Substitutions in a minibinder against an ArpU family transcriptional regulator

The target is an ArpU family transcriptional regulator from Enterococcaceae.

Target sequence: MSLFDISKYEIPSNEEVDMVLTKRNFEIFIGAYKSSREKIGQPRVPKVTQSYSLLPPSTAKGHSGEAERLLIQKEEDLAEFEALHQLFSKGFSVVAHPFKAEVTERRRQIFVLRYLQGLTVNEIMERAAVSKDIVTDESKEAMLQFSTELQLVVKKSESTPPVACHS

Starting binder: QNFAERYLSPEELEAFSELLPEAKSSNRAFEVLFNYSNNPELSAKTRAAYFFAMLDFLEEIQEEREEEEQ

The predicted pose of the binder on its target:
Amino acid sequence: MSLFDISKYEIPSNEEVDMVLTKRNFEIFIGAYKSSREKIGQPRVPKVTQSYSLLPPSTAKGHSGEAERLLIQKEEDLAEFEALHQLFSKGFSVVAHPFKAEVTERRRQIFVLRYLQGLTVNEIMERAAVSKDIVTDESKEAMLQFSTELQLVVKKSESTPPVACHS
Amino acid sequence: QNFAERYLSPEELEAFSELLPEAKSSNRAFEVLFNYSNNPELSAKTRAAYFFAMLDFLEEIQEEREEEEQ
């Protein structure tokens, strides 16, 4: 595409955005990203007491096909994470204020606290020492910037009419 | 087991381990870690390692603030 595409550079206004569907797409992406992180970052540890932690695993000589399957799964999990992290980084990199660096840093921190670490608005207010309005306004703006870059935004002109009308 | 120890090559891990403390001691540490996490000259895995370090740094700052406030 060689033509200048102004839609890549505009953040849609709230009046143009279907916030319900956009937030749903955003949450699906963040959920997939966080799941891919868990698959590569944590061994799956059963809930057992640590008194057995020193027992040698004595067994299950891997059939060569089983060892190959586990290695392929690990490589697929890492590849999935790397692909999703690259998309995440692309979206996160545009989370910014146009010219106020201190607002950019605060917006990115609020995004991380709310959407990656799952803190409530009240918890973010306390940890970042900011008002409720700043948390809600900045996290919404960050989410819209992120979603616009990753093409997760749904505009009202694109929305399917509500289907739940039964008579 | 953190992401860097699991997935970086030994050379990448050595460099990461040497540079991370300097980045975290900066008075602009969050921005420095963000910039490393997006630096195209670093491998994708190294960028991800700095991103995770940035998340950990945010948690560490908040814990220090709470202790100071008593």

All structures and binding outcomes here come from computation, and none has been measured.

The Phe52 to Trp mutant is predicted to bind far less strongly than the starting design. Phe52, in the binder's fourth helix, lies against the target's Arg37 and Phe81, and with Trp there the complex can no longer be modelled with confidence. Trp is still aromatic, so its extra bulk may be the difficulty. The starting design remains the incumbent.

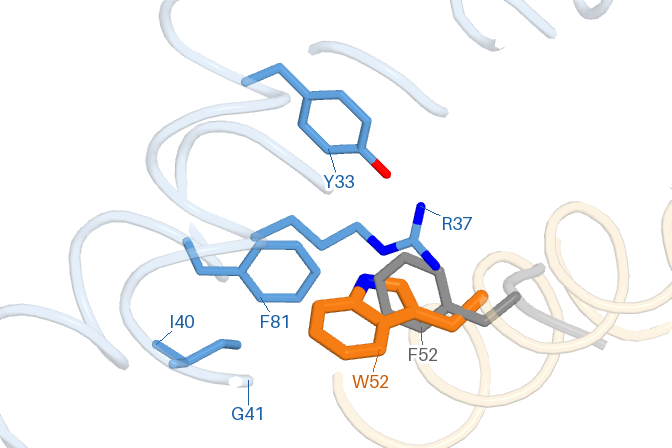
Phe52 to Trp near the target's Arg37 and Phe81, with the old side chain gray, the new one orange and target residues blue. The close-ups each come from a single predicted structure, whose polar contacts are dashed; the description keeps to bonds found in a majority of the models.

With Phe51 to His, the binder is predicted to grip the target far worse. Phe51, also in helix 4, sits among the target's His85, Phe88, Phe92 and Leu116, a largely aromatic, nonpolar patch. The mutant has no dependable placement on the target, plausibly because a smaller, polar ring is costly to bury there.

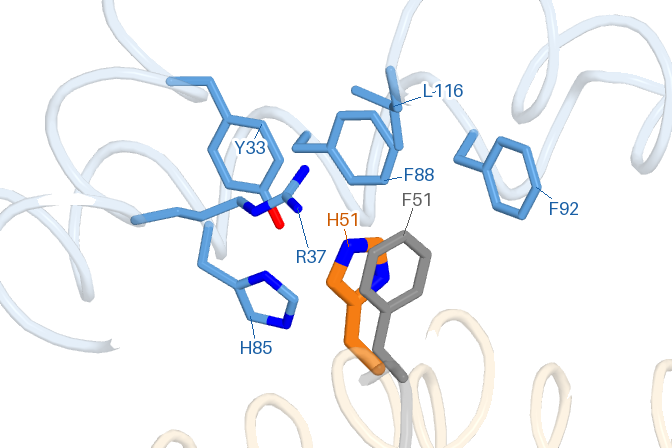
Phe51 to His, with the target's His85, Phe88, Phe92 and Leu116.

Arg47 to Glu yields what is expected to be a much looser binder than the incumbent. This helix 4 arginine makes no lasting contact with the target, yet reversing its charge leaves the binding mode uncertain. The contacts don't explain this, though an effect on the binder's own fold or charge balance is possible.

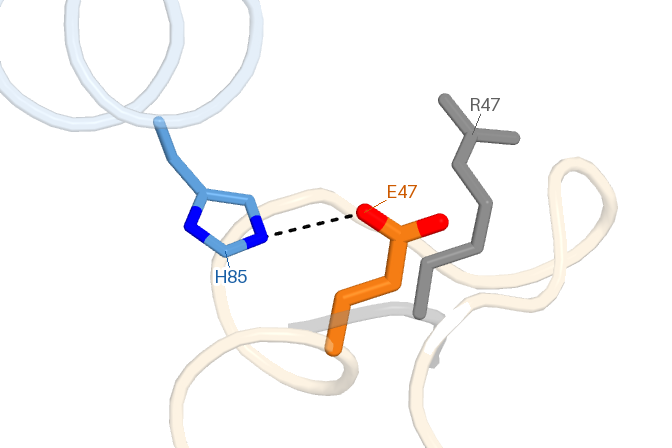
Arg47 to Glu, with the target's His85.

The Phe52 to Leu mutant is expected to bind much less strongly. Leu still touches the target's Arg37 and Phe81, but the binder's Tyr7 loses both its side-chain contact with Ile40 and its hydrogen bond to that residue's backbone, while the binder's Phe30 leaves the target's Glu105. Exchanging the flat ring for a smaller, branched group seems to change how the whole binder sits.

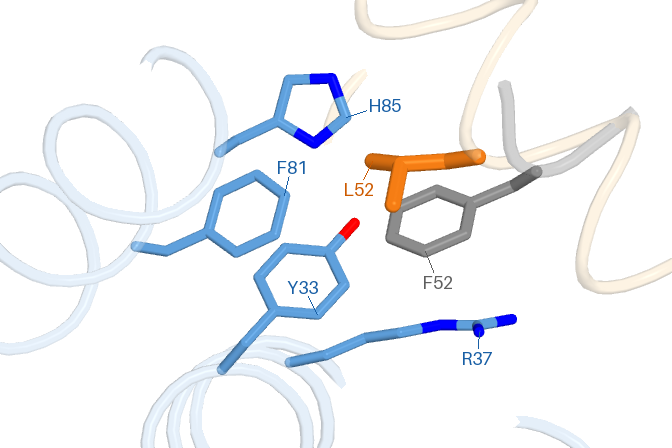
Phe52 to Leu, with the target's Tyr33, Arg37, Phe81 and His85.

With Phe51 to Leu and Leu55 to Ala, the modelled grip is far worse. The original side chains lie a turn apart on helix 4, Phe51 in the target's aromatic patch and Leu55 against its Val112. Both substitutions remove nonpolar surface, which may be why no reliable complex emerges, but their effects can't be separated.

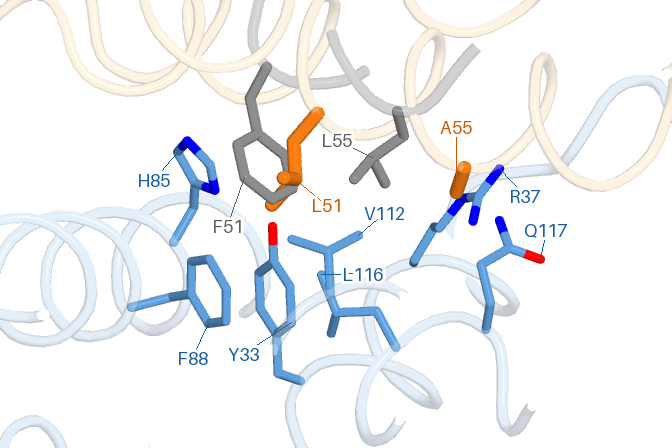
Phe51 to Leu and Leu55 to Ala, with target residues including His85, Phe88, Val112 and Leu116.

Asn38 to Gln together with Phe52 to Leu gives a binder predicted to be about as tight as the incumbent. Asn38, in helix 3, only grazes the target's Ser89 and Ser93, whereas the longer Gln hydrogen bonds to Ser89. Leu52 stays against the target's Arg37 and Phe81. The binder's Phe51 gains Ser89 and loses Leu116, and its Lys45 and Ala48 lose close contact with the target's Glu82 and Phe81, respectively. Since Leu52 alone fares so poorly, Gln38 appears to compensate, perhaps through that hydrogen bond. Neither substitution is carried forward.

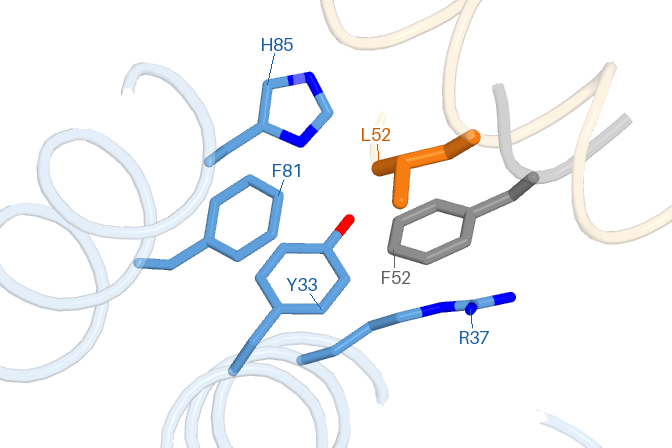
Phe52 to Leu in the double mutant, with the target's Tyr33, Arg37, Phe81 and His85.

The Phe51 to Tyr mutant is computed to bind far less strongly. It adds only a hydroxyl to the ring lying among the target's His85, Phe88, Phe92 and Leu116, yet the model can no longer place the binder reliably. Taken with the His result, this suggests a closely fitted site with little tolerance for polar atoms.

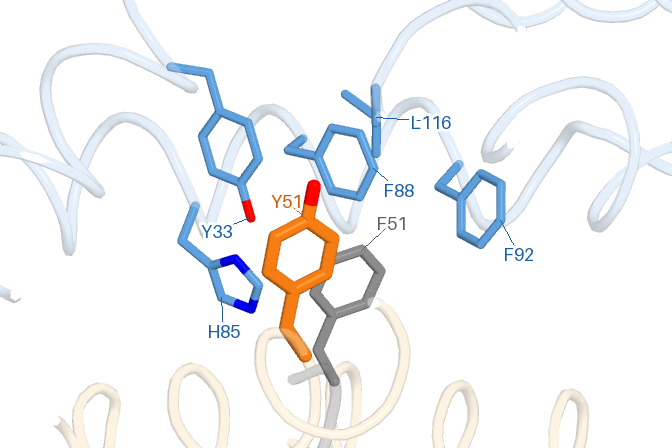
Phe51 to Tyr, with the target's Tyr33, His85, Phe88, Phe92 and Leu116.

With Phe30 to Leu and Glu66 to Asp, the binder is expected to hold the target much less well. Phe30, in helix 3, spans the target's Glu105, Arg108 and Gln109, while Leu reaches only Glu105. Glu66, in helix 5, just brushes the target's Arg127, and the shorter Asp has no persistent partner. The binder's Leu58 also loses the target's Leu113. Contact thins in several places with nothing gained, and either substitution could be responsible.

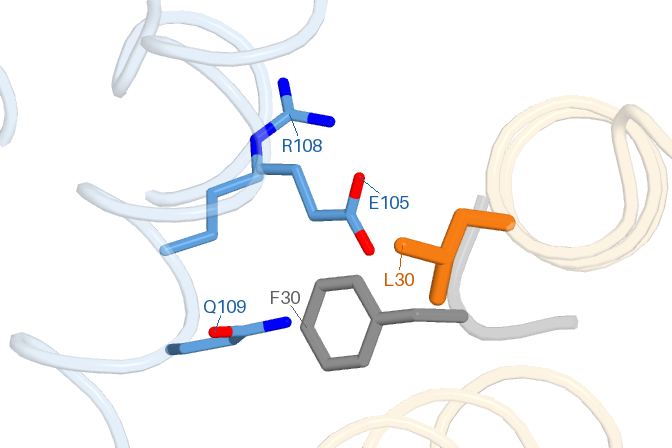
Phe30 to Leu, with the target's Glu105, Arg108 and Gln109.

Arg6 to Glu with Phe34 to Leu makes a far looser binder than the incumbent, by prediction. Arg6, in helix 1, hydrogen bonds to the backbone of the target's Ile40, and Phe34, in helix 3, rests against the target's Phe92, Ser93 and Arg108. The mutant has no trustworthy binding mode. Glu cannot donate a hydrogen bond as Arg does, and Leu covers less surface than Phe, so either or both may matter.

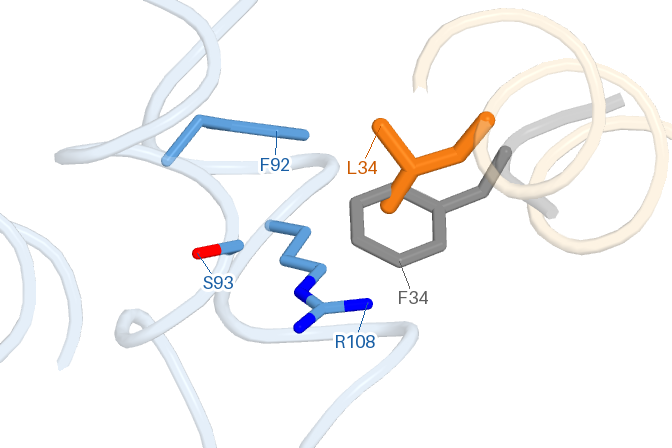
Phe34 to Leu, with the target's Phe92, Ser93 and Arg108.

The Leu55 to Asp mutant is predicted to bind less strongly. Asp gives up the nonpolar contact with the target's Val112 and instead forms a salt bridge with Arg37 and a hydrogen bond to Gln117. The binder's Phe3 also loses the target's Phe81. The new polar pairings apparently fail to repay the lost packing and the cost of stripping water from a carboxylate.

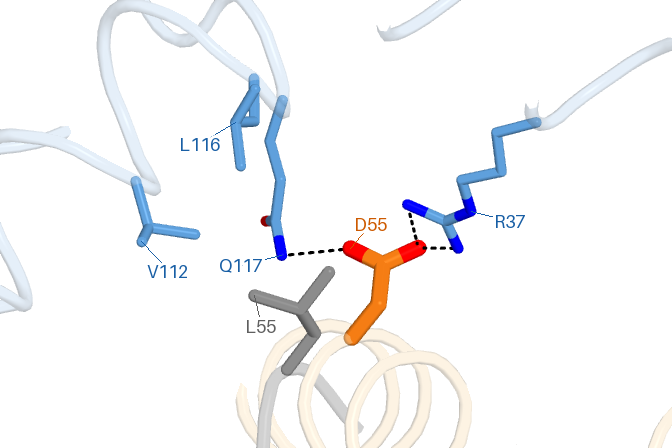
Leu55 to Asp, with the target's Arg37, Val112, Leu116 and Gln117.

With Phe51 to Ile and Gln62 to Phe, the computed grip is far worse. Ile replaces the ring in the target's aromatic patch, and Phe replaces a helix 5 glutamine lying against the target's Arg127. No confident model of the complex results. The other replacements of Phe51 make Ile the natural suspect, but this pair doesn't isolate it.

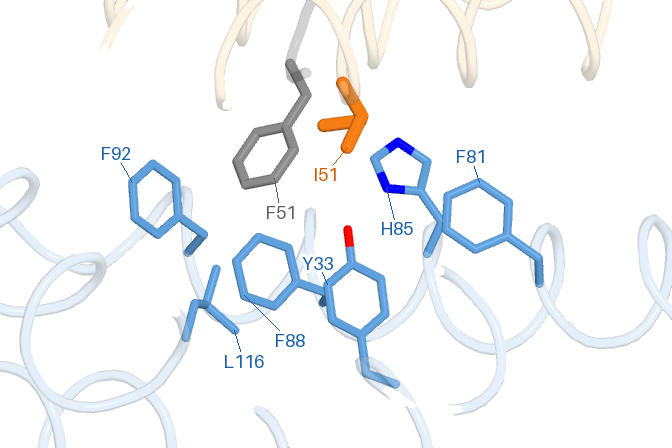
Phe51 to Ile, with target residues including His85, Phe88, Phe92 and Leu116.

Lys45 to Arg gives a binder predicted to be tighter than the incumbent. Lys45, in helix 4, lies against the target's Leu78 and Glu82 and forms a salt bridge with the latter. Arg keeps the salt bridge but loses the packing. Its broad guanidinium group may pair better with the carboxylate, though the contacts alone don't account for the gain. This mutant becomes the incumbent.

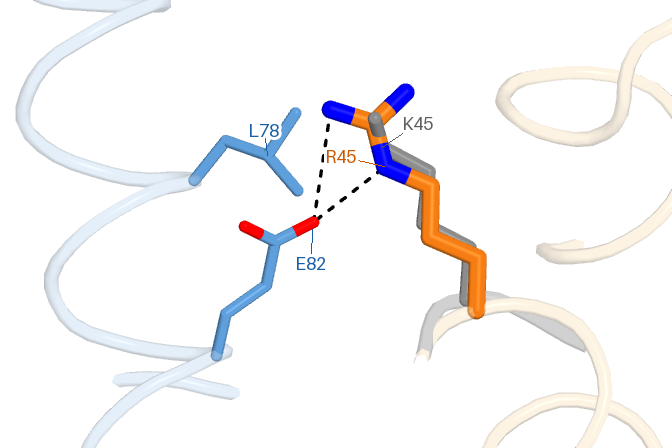
Lys45 to Arg, with the target's Leu78 and Glu82.

The Phe52 to Glu mutant, built on the Arg45 design, is expected to bind far less strongly. The ring that lay against the target's Arg37 and Phe81 is gone, and the binder's placement becomes unreliable. Glu could in principle pair with Arg37, but in this background that seems insufficient to replace the aromatic contact.

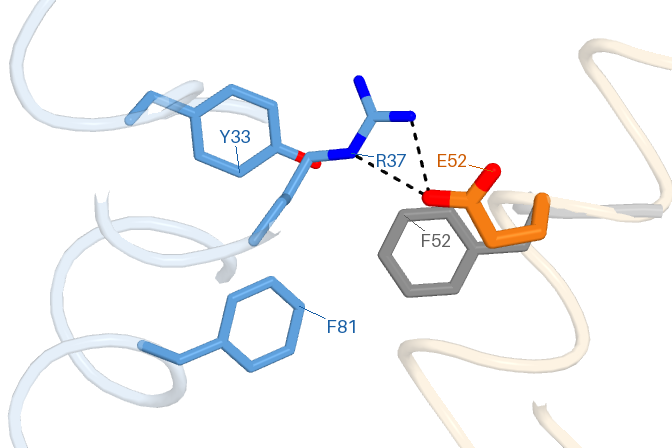
Phe52 to Glu, with the target's Tyr33, Arg37 and Phe81.

With Leu55 to Phe, the binder is predicted to grip much worse. In the incumbent, Leu55 touches the target's Val112 and Leu116, while the mutant cannot be seated with any confidence. Considering Asp as well, the site seems to prefer a nonpolar side chain of moderate size, and a rigid ring may not fit.

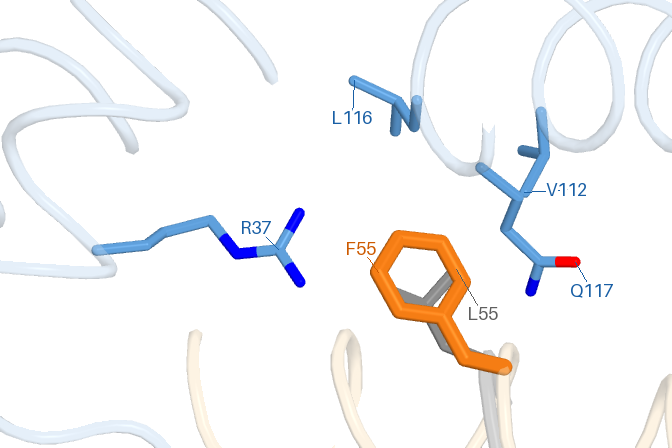
Leu55 to Phe, with the target's Arg37, Val112, Leu116 and Gln117.

Leu20 to Val produces what is modelled as a far looser binder than the incumbent. Neither side chain at this helix 2 position keeps contact with the target. The binder's Glu31 is no longer close to the target's like-charged Glu105, which should if anything help, so the contacts offer no explanation. Val is a poorer helix former than Leu and might disturb the binder's fold.

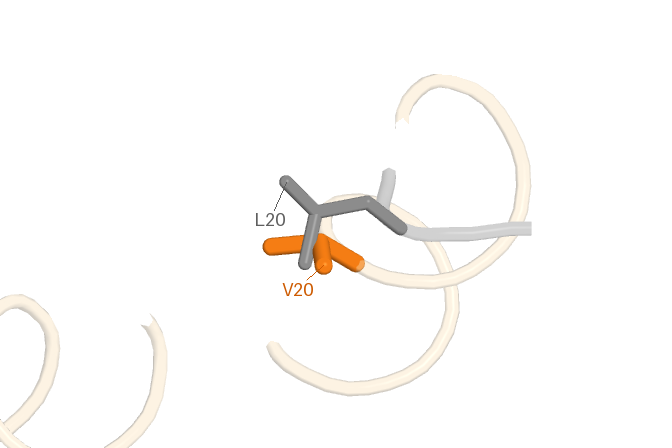
Leu20 to Val, with no target residue near enough to be drawn.

The Ala48 to Ile mutant is predicted to bind more strongly. Both side chains contact the target's Phe81 and His85 from helix 4, but Ile offers those rings more nonpolar surface and likely fills space that Ala leaves open. Elsewhere, the binder's Gln62 shifts its hydrogen bond from the side chain of the target's Arg127 to its backbone, and the binder's Phe3 loses the target's Phe81. Ile48 joins Arg45 in the incumbent.

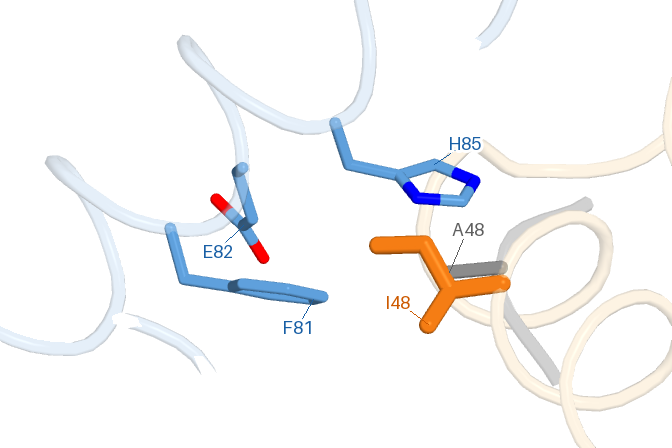
Ala48 to Ile, with the target's Phe81, Glu82 and His85.

With Phe30 to Ala and Phe52 to Glu, the binder is predicted to grip the target better. Ala30 scarcely reaches the target's Glu105 and abandons Arg108 and Gln109. Glu52 trades the ring's contacts with the target's Arg37 and Phe81 for salt bridges to Arg37 and Arg44. The binder settles into a different position, in which its Gln1 and Phe3 make backbone hydrogen bonds with the target's loop residue Gln42, and Phe3 also leans against it. In exchange, the binder's Phe34, Phe51 and Leu58 lose the target's Arg108, Leu116 and Val112, respectively.

Glu52 fared very poorly earlier, so its value depends on context. Removing the Phe30 ring may free the binder to shift and let Glu52 reach both arginines, but Ile48 is also new since that mutant, and Ala30 is never tested alone. Both substitutions are kept.

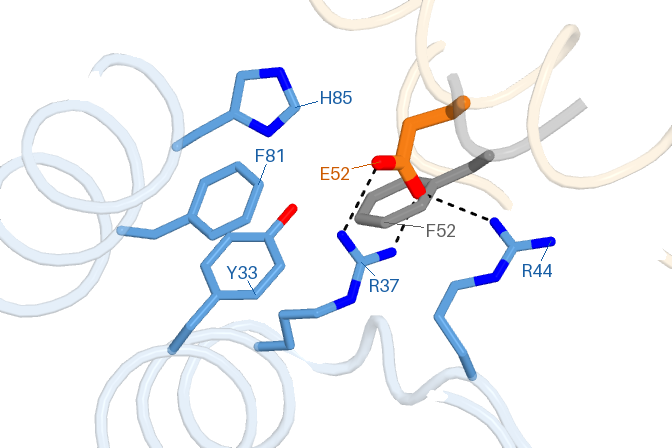
Phe52 to Glu in the double mutant, with target residues including Arg37, Arg44 and Phe81.

The best design overall therefore carries Phe30 to Ala, Lys45 to Arg, Ala48 to Ile and Phe52 to Glu. Its interface is modelled with confidence, and it is predicted to bind far better than the starting design.

Final binder: QNFAERYLSPEELEAFSELLPEAKSSNRAAEVLFNYSNNPELSARTRIAYFEAMLDFLEEIQEEREEEEQ

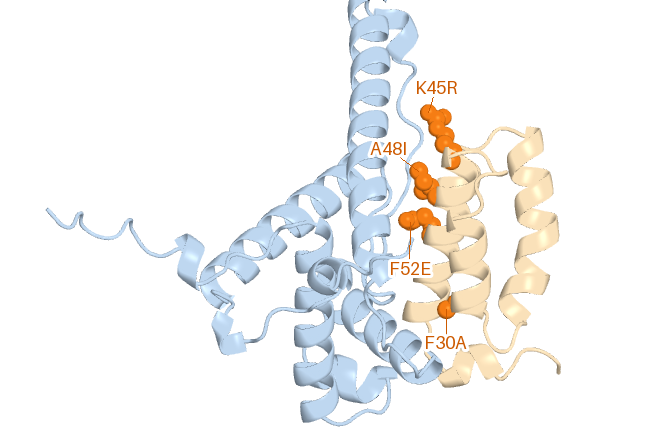
The whole final complex, with the target pale blue, the binder pale orange and the side chains that differ from the start as orange spheres.

For this target, the predictions favor a nonpolar centre on binder helix 4. That means Phe at 51 against the target's His85, Phe88 and Phe92, Ile at 48 against Phe81 and His85, and Leu at 55 against Val112 and Leu116. The binder's Phe34 and Met54 also cover the target's Phe92, while its Phe3, Arg6 and Tyr7 hold the region around the target's Ile40 through packing and hydrogen bonds to the backbone.

Around that centre, they favor complementary charge, with Arg at binder position 45 facing the target's Glu82. In the final arrangement, the binder's Glu52 pairs with the target's Arg37 and Arg44, its Asp56 and Glu59 with Arg44, and its Glu64 with Lys47, although those last positions go untested. Glu at 52 is favored only in the design that also has Ala30 and Ile48, and no single substitution tried there matches Phe.

The predictions argue against replacing the binder's Phe51, even with another ring, and against Asp or Phe at 55. They also discourage treating positions away from the target as free to change, since both Leu20 to Val and Arg47 to Glu carry a large predicted cost.